# Redesigning a helical minibinder for a Penicillium BHLH domain-containing protein

Target sequence: MRPIAIISDDHLEMLTRIRVRAASRAEARQRIFVQASFVMETLQGIMDQPYPHQLSIATLLQYTEQHMQDLLEEIGGLSVEEQHDSHIATAIWGETGESHED

Starting binder sequence: MSKLEELEELKEDVEIAIMILRFAVSLVDKRIEKSEKGSPNHKWFLEYKKGLKDQIDKYKEILEILEEKIEEEEEQ

The target is a BHLH domain-containing protein from Penicillium, and its site is largely helical and hydrophobic. The 76-residue binder initially lays helix 1 along target I32, A36, M40 and M47, with salt bridges to target R25 and R29. Helix 2 runs from the target's P50–L55 segment past I57, L61 and M68 to I75.

All structures and binding outcomes here are model predictions, and experiments might show otherwise. Each step changes the baseline, the best design so far, and changed residues always belong to the binder.

## Step 1: E6A + Y59F

Problem: What follows from trimming E6 to alanine and removing the hydroxyl of Y59?

Solution: Predicted binding is greatly reduced. In the baseline, E6 rests against target L78, while Y59 lies among target T64, M68 and L71 and hydrogen-bonds to target H67. Phenylalanine cannot make that bond, but the variant has no reliable placement to examine.

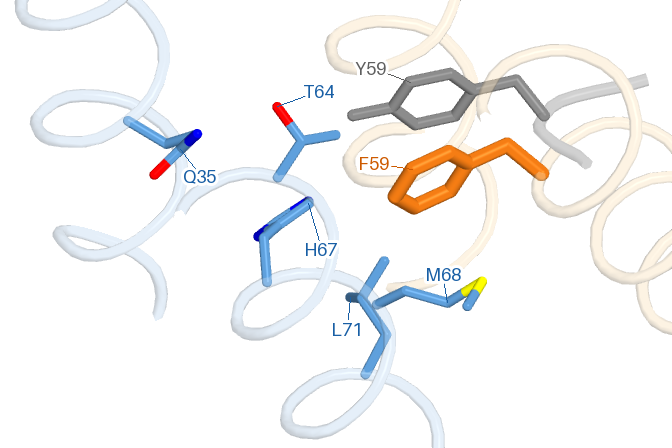
Y59F near target T64, H67, M68 and L71, with the old side chain gray, the new orange and target residues blue. Each close-up shows one of several predicted models, with close polar atoms joined by dashes; the text follows the consensus of the predictions, so the two can differ.

## Step 2: E6I + L27M

Problem: How do isoleucine at 6 and methionine at 27 fare on helix 1?

Solution: The pair outperforms the baseline in silico and is carried forward. I6 keeps the contact with target L78, plausibly a better neighbour for hydrocarbon than for a charge. L27 grazes target L43 and M47, and M27 only the latter. Neither change can take sole credit.

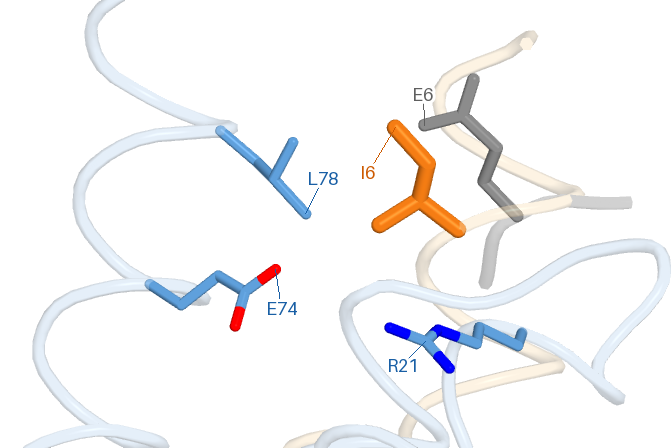
E6I beside target R21, E74 and L78.

## Step 3: L10V + A17Y

Problem: What if helix 1 shrinks at 10 and grows at 17?

Solution: The variant scores far below the baseline. L10 lies against target E74, and A17 just reaches target I32 and Q35. Tyrosine may crowd that space, though no dependable complex emerges to show it.

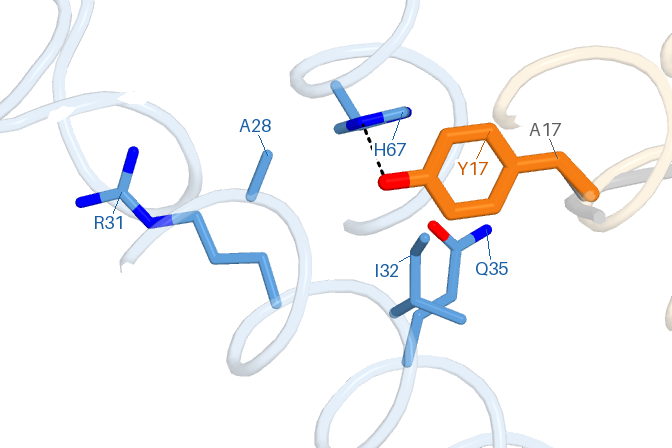
A17Y near target R31, I32, Q35 and H67.

## Step 4: N41S + I65D

Problem: What do serine and aspartate do on helix 2?

Solution: They are expected to reduce affinity sharply. N41 touches target P52 and hydrogen-bonds to target H53 and the P50 backbone; the shorter serine keeps only the H53 bond. D65 loses isoleucine's light contact with target L72 and I75, and the binder moves, releasing target L78.

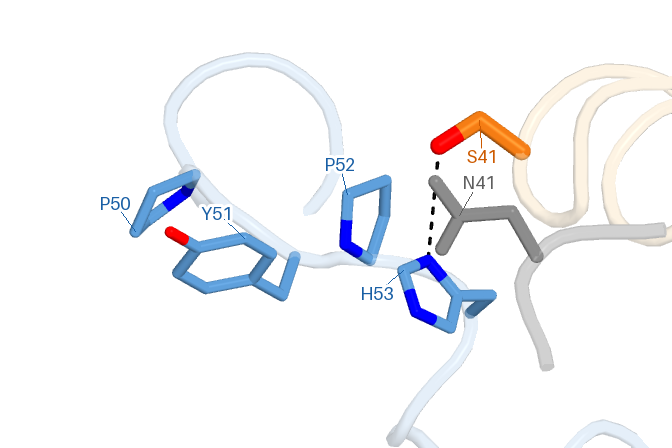
N41S beside target P50, Y51, P52 and H53.

## Step 5: A24W + K69Q

Problem: How does the design respond to tryptophan at 24 and glutamine at 69?

Solution: It underperforms badly in silico. A24 sits against target L43, while K69 contacts target I75 and hydrogen-bonds to target S79. Tryptophan may be too bulky, but the variant's position is too uncertain to tell.

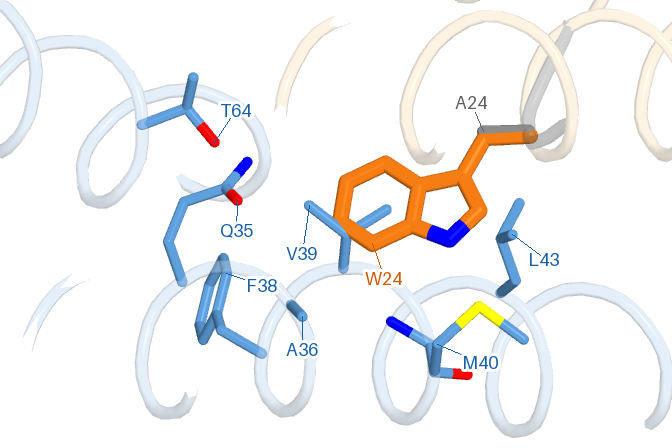
A24W, laid onto the earlier design's pose, near target V39, M40, L43 and T64.

## Step 6: N41G + Y59I

Problem: What happens with glycine at 41 and isoleucine at 59?

Solution: Predicted binding falls steeply, and no trustworthy complex forms. Glycine has no amide to reach the target's P50 backbone or H53, and isoleucine lacks the ring and hydroxyl that meet target H67. Either loss could be responsible.

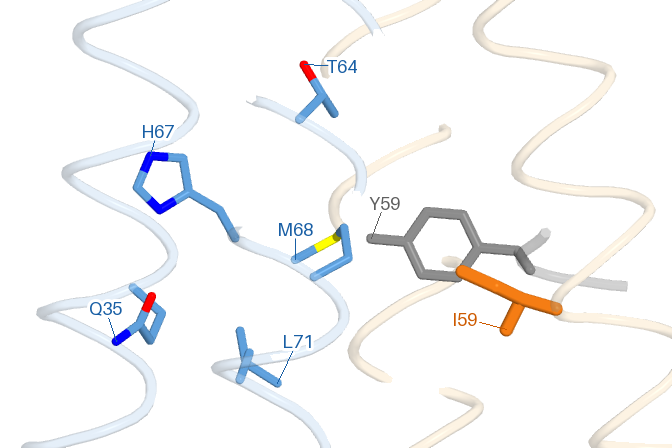
Y59I near target T64, H67, M68 and L71.

## Step 7: E12Y + D13V

Problem: What comes of exchanging two neighbouring acids for tyrosine and valine?

Solution: The design scores far below the baseline. E12 brushes target R29, whereas Y12 finds no lasting partner. D13's salt bridge to target R29 and contact with target I32 give way to valine against target L72 and I75. The binder repositions and leaves target L78; the new contacts apparently do not compensate.

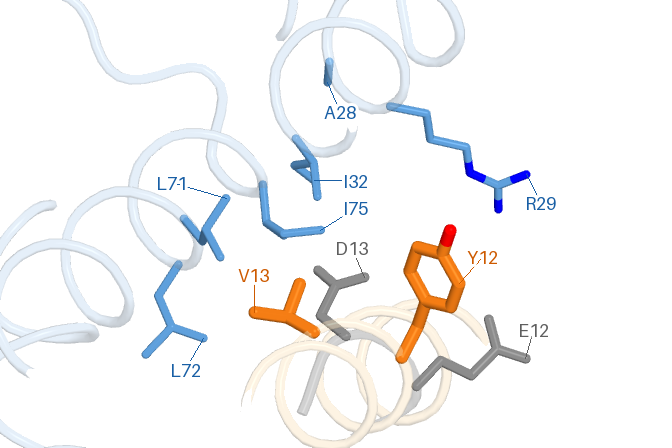
D13V + E12Y with target R29, I32, L72 and I75.

## Step 8: A24I + E61K

Problem: What is the effect of enlarging A24 and reversing the charge at 61?

Solution: Predicted binding is improved, making this the new baseline. Isoleucine meets target L43 as alanine does, with more hydrophobic surface to offer. Neither residue at 61 holds a target contact. The binder also resettles: helix 1 leaves target L78, while binder D13 reaches target I75 and binder I20 reaches target M14. Better filling at 24 is a plausible explanation, but it is not isolated.

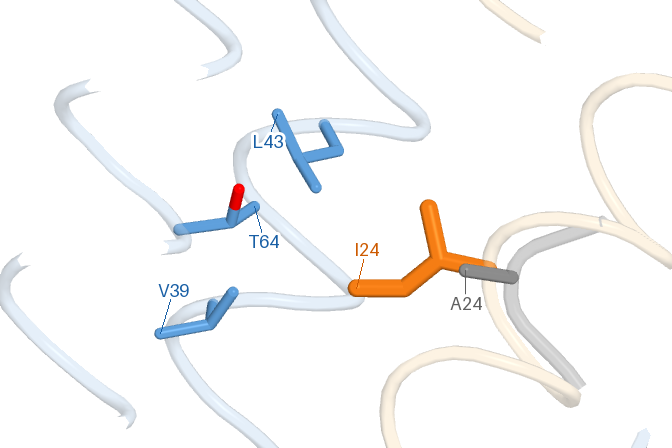
A24I near target V39, L43 and T64, with the old binder laid onto the new pose.

## Step 9: N41M + Y48L

Problem: How do methionine at 41 and leucine at 48 compare?

Solution: A large loss of affinity is expected. M41 still touches target P52 but drops the bond to the target's P50 backbone. L48 keeps target I57 and L61 while losing M47 and L60, which the ring spans. Helix 1 slips back toward target L78.

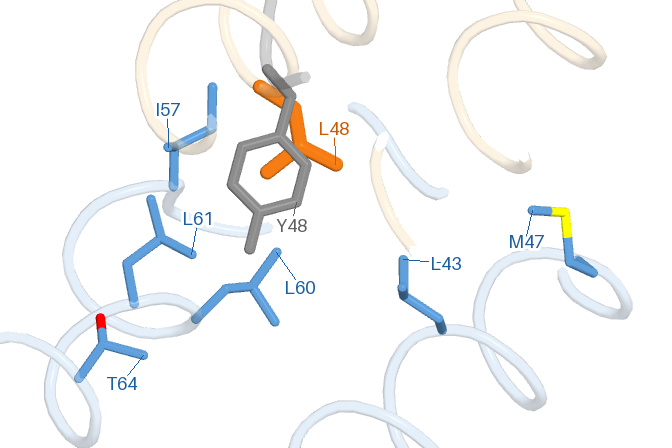
Y48L among target M47, I57, L60 and L61.

## Step 10: E9I + F45Y

Problem: What if E9 becomes hydrophobic and F45 gains a hydroxyl?

Solution: The pair underperforms heavily in silico. I9 touches target R19 and R25 but cannot form glutamate's salt bridge to the latter. Y45 stays against target M47 and P52, adding a hydrogen bond to the M47 backbone. An extra bond evidently guarantees nothing.

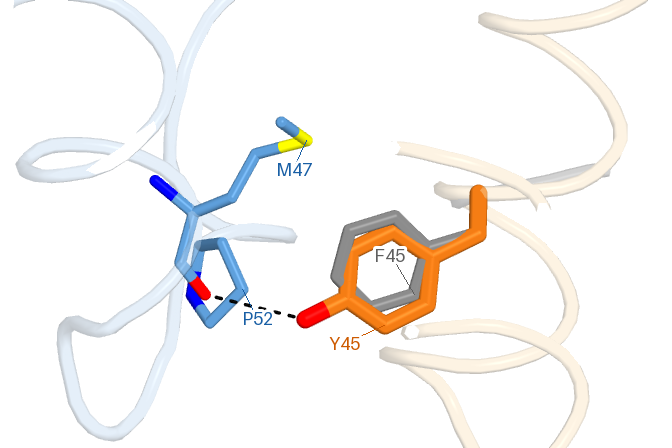
F45Y beside target M47 and P52, with the old binder laid onto the new pose.

## Step 11: L10E + Y48F

Problem: What do an acid at 10 and phenylalanine at 48 bring?

Solution: Predicted binding is essentially unchanged, so the baseline stays. Both residues at 10 only skim the region around target G76. F48 loses target I57 but holds M47, L60 and L61, suggesting that the ring matters more than the hydroxyl.

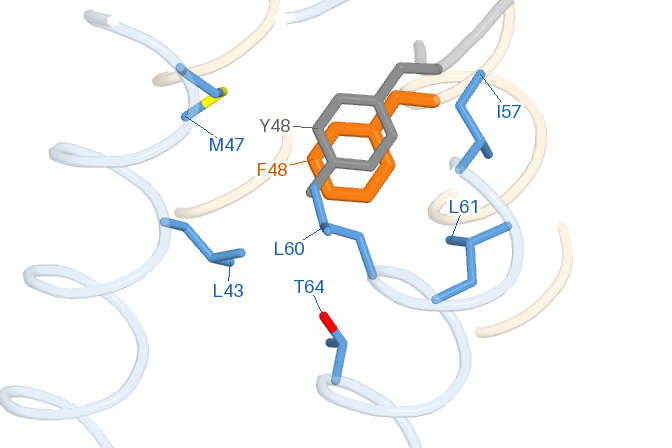
Y48F among target M47, I57, L60 and L61.

## Step 12: M1R + L7R

Problem: What do two arginines do near the binder's N terminus?

Solution: The variant scores level with the baseline and is set aside. Neither M1 nor L7 engages the target consistently. R7 is no different, and R1 merely brushes target G76, G77 and S79, so this end seems peripheral in this pose.

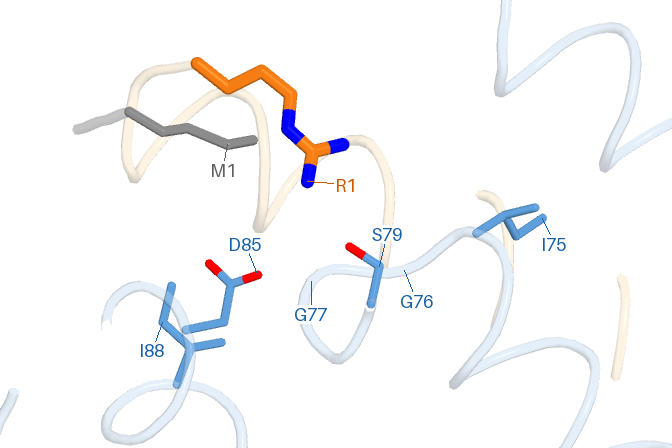
M1R near target G76, G77 and S79.

## Step 13: E9Q + E47K

Problem: What follows from neutralizing E9 and reversing the charge of E47?

Solution: Affinity is expected to stay about the same, and the baseline stands. Q9 remains against target R25 without the salt bridge, so that bridge alone is unlikely to explain step 10. K47, like glutamate, leans on target I57, probably through its hydrocarbon stem.

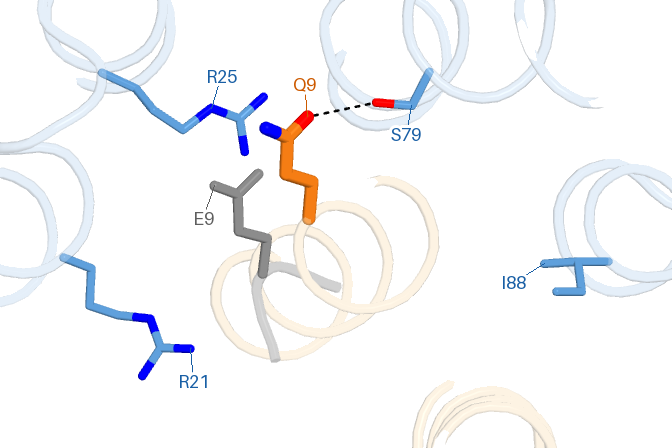
E9Q near target R21 and R25.

## Step 14: K3N + I20L

Problem: How do asparagine at 3 and leucine at 20 perform?

Solution: They match the baseline in silico without displacing it. Position 3 has no stable partner either way. Leucine, the same size as isoleucine and similarly hydrophobic, keeps the contacts with target M14, A36, M40 and M68.

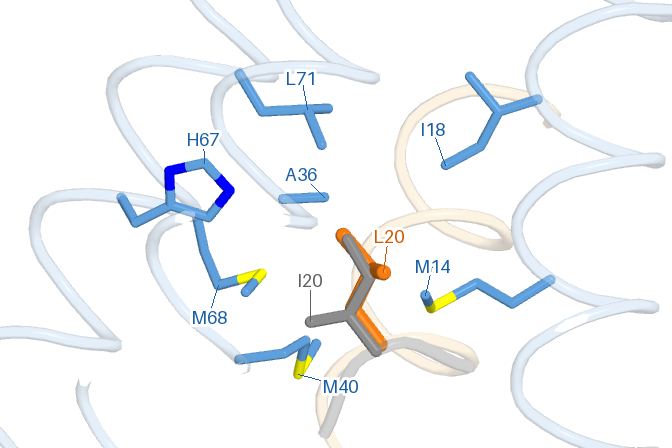
I20L among target M14, A36, M40 and M68.

## Step 15: D13A + F23G

Problem: What happens when D13 and F23 are both cut back?

Solution: The design scores above the baseline and replaces it. A13 gives up a salt bridge to target R25 but nestles against target L72 as well as I75. G23 loses the ring's contacts with target S8 and H11 and only grazes target M40, while binder I16 gains target L71.

Removing charge beside a hydrophobic patch may help, as may removing bulk. Valine reaches the same patch in step 7, with a different partner change and baseline, so that contact alone is not enough.

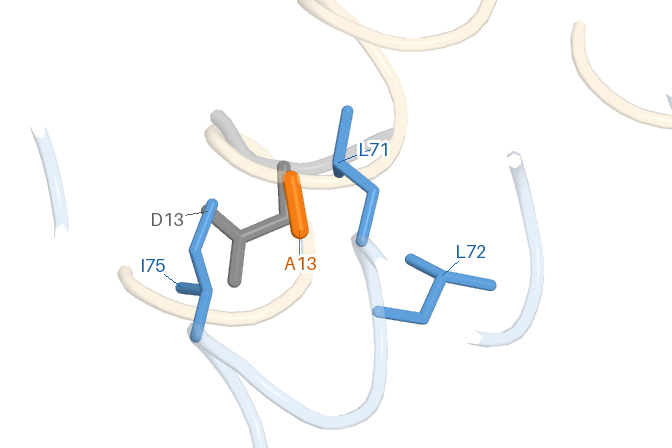
D13A near target L71, L72 and I75, with the old binder laid onto the new pose.

## Step 16: W44F + I65E

Problem: What do phenylalanine at 44 and glutamate at 65 do?

Solution: Predicted binding is reduced. F44 still lies among target P52, H53, I57 and L60, but lacks tryptophan's ring NH, and the hydrogen bonds to the target's P52 and L55 backbone disappear. Binder N41 also loses its bond to target P50. Position 65 goes from no regular contact to brushing target A91.

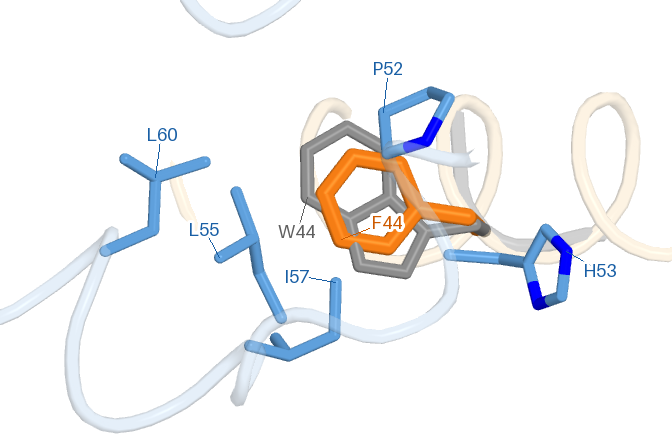
W44F among target P52, H53, L55, I57 and L60, with the old binder laid onto the new pose.

## Step 17: R31H + W44F

Problem: How does W44F fare alongside histidine at 31?

Solution: This pair also scores below the baseline. H31 keeps target M47 and bonds to its backbone, but trades the salt bridge with target D48 for a hydrogen bond. F44 again loses its backbone bonds, which points to the tryptophan as a likely common cause.

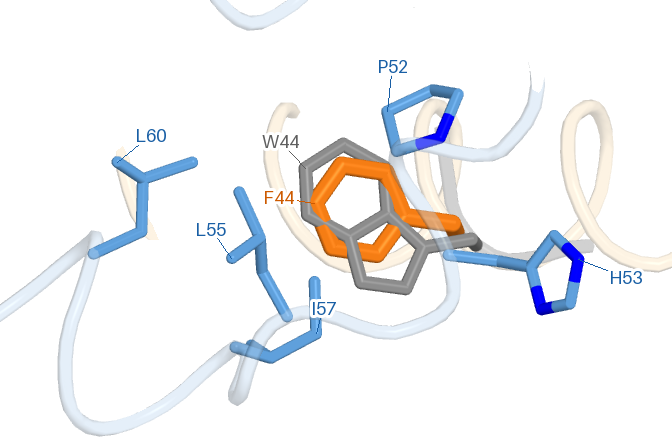
W44F beside target P52, H53, L55, I57 and L60.

## Step 18: I24V + R31I

Problem: What results from valine at 24 and isoleucine at 31?

Solution: The variant underperforms severely in silico, with no credible bound arrangement. Valine offers target L43 less surface, and isoleucine cannot replace arginine's salt bridge to target D48. Their effects cannot be separated.

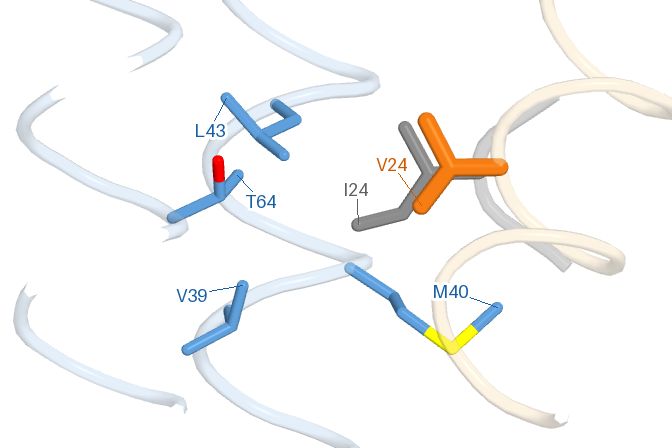
I24V, laid onto the earlier design's pose, near target V39, M40, L43 and T64.

## Step 19: L10T + W44I

Problem: What about β-branched side chains at 10 and 44?

Solution: They are expected to reduce affinity greatly. L10 now rests on target G76 and I92, whereas threonine only skims target G76 and I88. I44 retains target H53 and I57 but loses P52, L60 and the backbone bonds, consistent with a need for a broad ring that can donate a hydrogen bond.

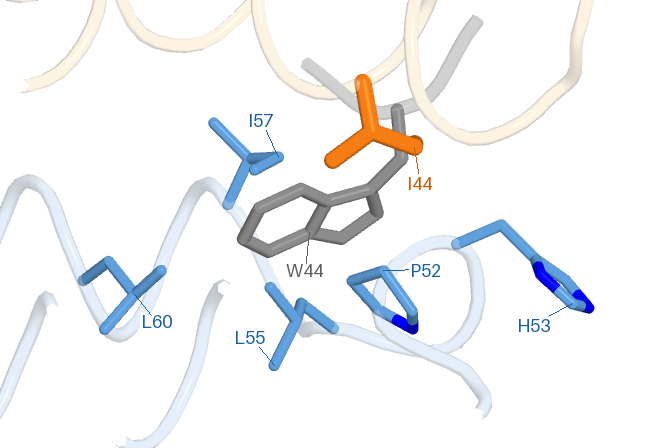
W44I beside target P52, H53, L55, I57 and L60.

## The resulting design

The best design comes from step 15 and carries E6I + D13A + F23G + A24I + L27M + E61K. It scores far above the start, with a confidently predicted interface.

Final binder sequence: MSKLEILEELKEAVEIAIMILRGIVSMVDKRIEKSEKGSPNHKWFLEYKKGLKDQIDKYKKILEILEEKIEEEEEQ

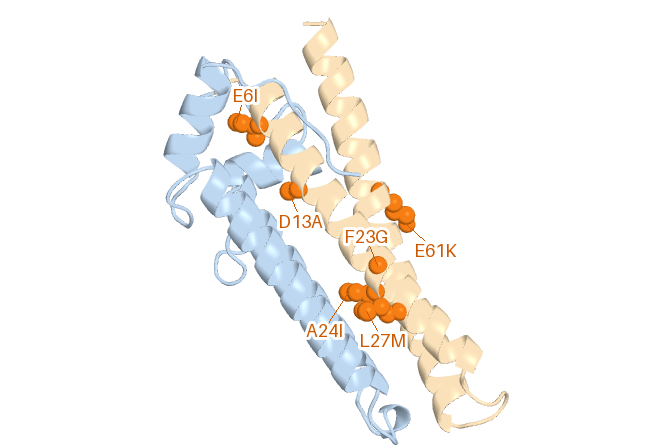
The final complex, with the target pale blue, the binder pale orange and side chains differing from the start as orange spheres.

## What this target wants from a binder

Because the changes come in pairs, these preferences are inferences. On helix 2, the predictions favor tryptophan at 44 and asparagine at 41 to engage the backbone of the target's P50–L55 segment. They favor an aromatic ring at 48 against target M47, L60 and L61, and retaining Y59, which ends up against target M68 and hydrogen-bonded to target E65 and Q69.

On helix 1, they favor fitted hydrophobic residues: alanine at 13 against target L72 and I75, isoleucine or leucine at 20, isoleucine at 24 against target L43, and methionine at 27 against target M40, Q44 and M47. Glycine is accommodated at 23. At the polar edges, they favor keeping R31 opposite target D48, and glutamate or glutamine at 9 beside target R25.

The changes to avoid, judging by the predictions, are replacing N41, W44 or Y59, removing the ring at 48, putting an acid at 65, and placing very bulky rings at 17 or 24.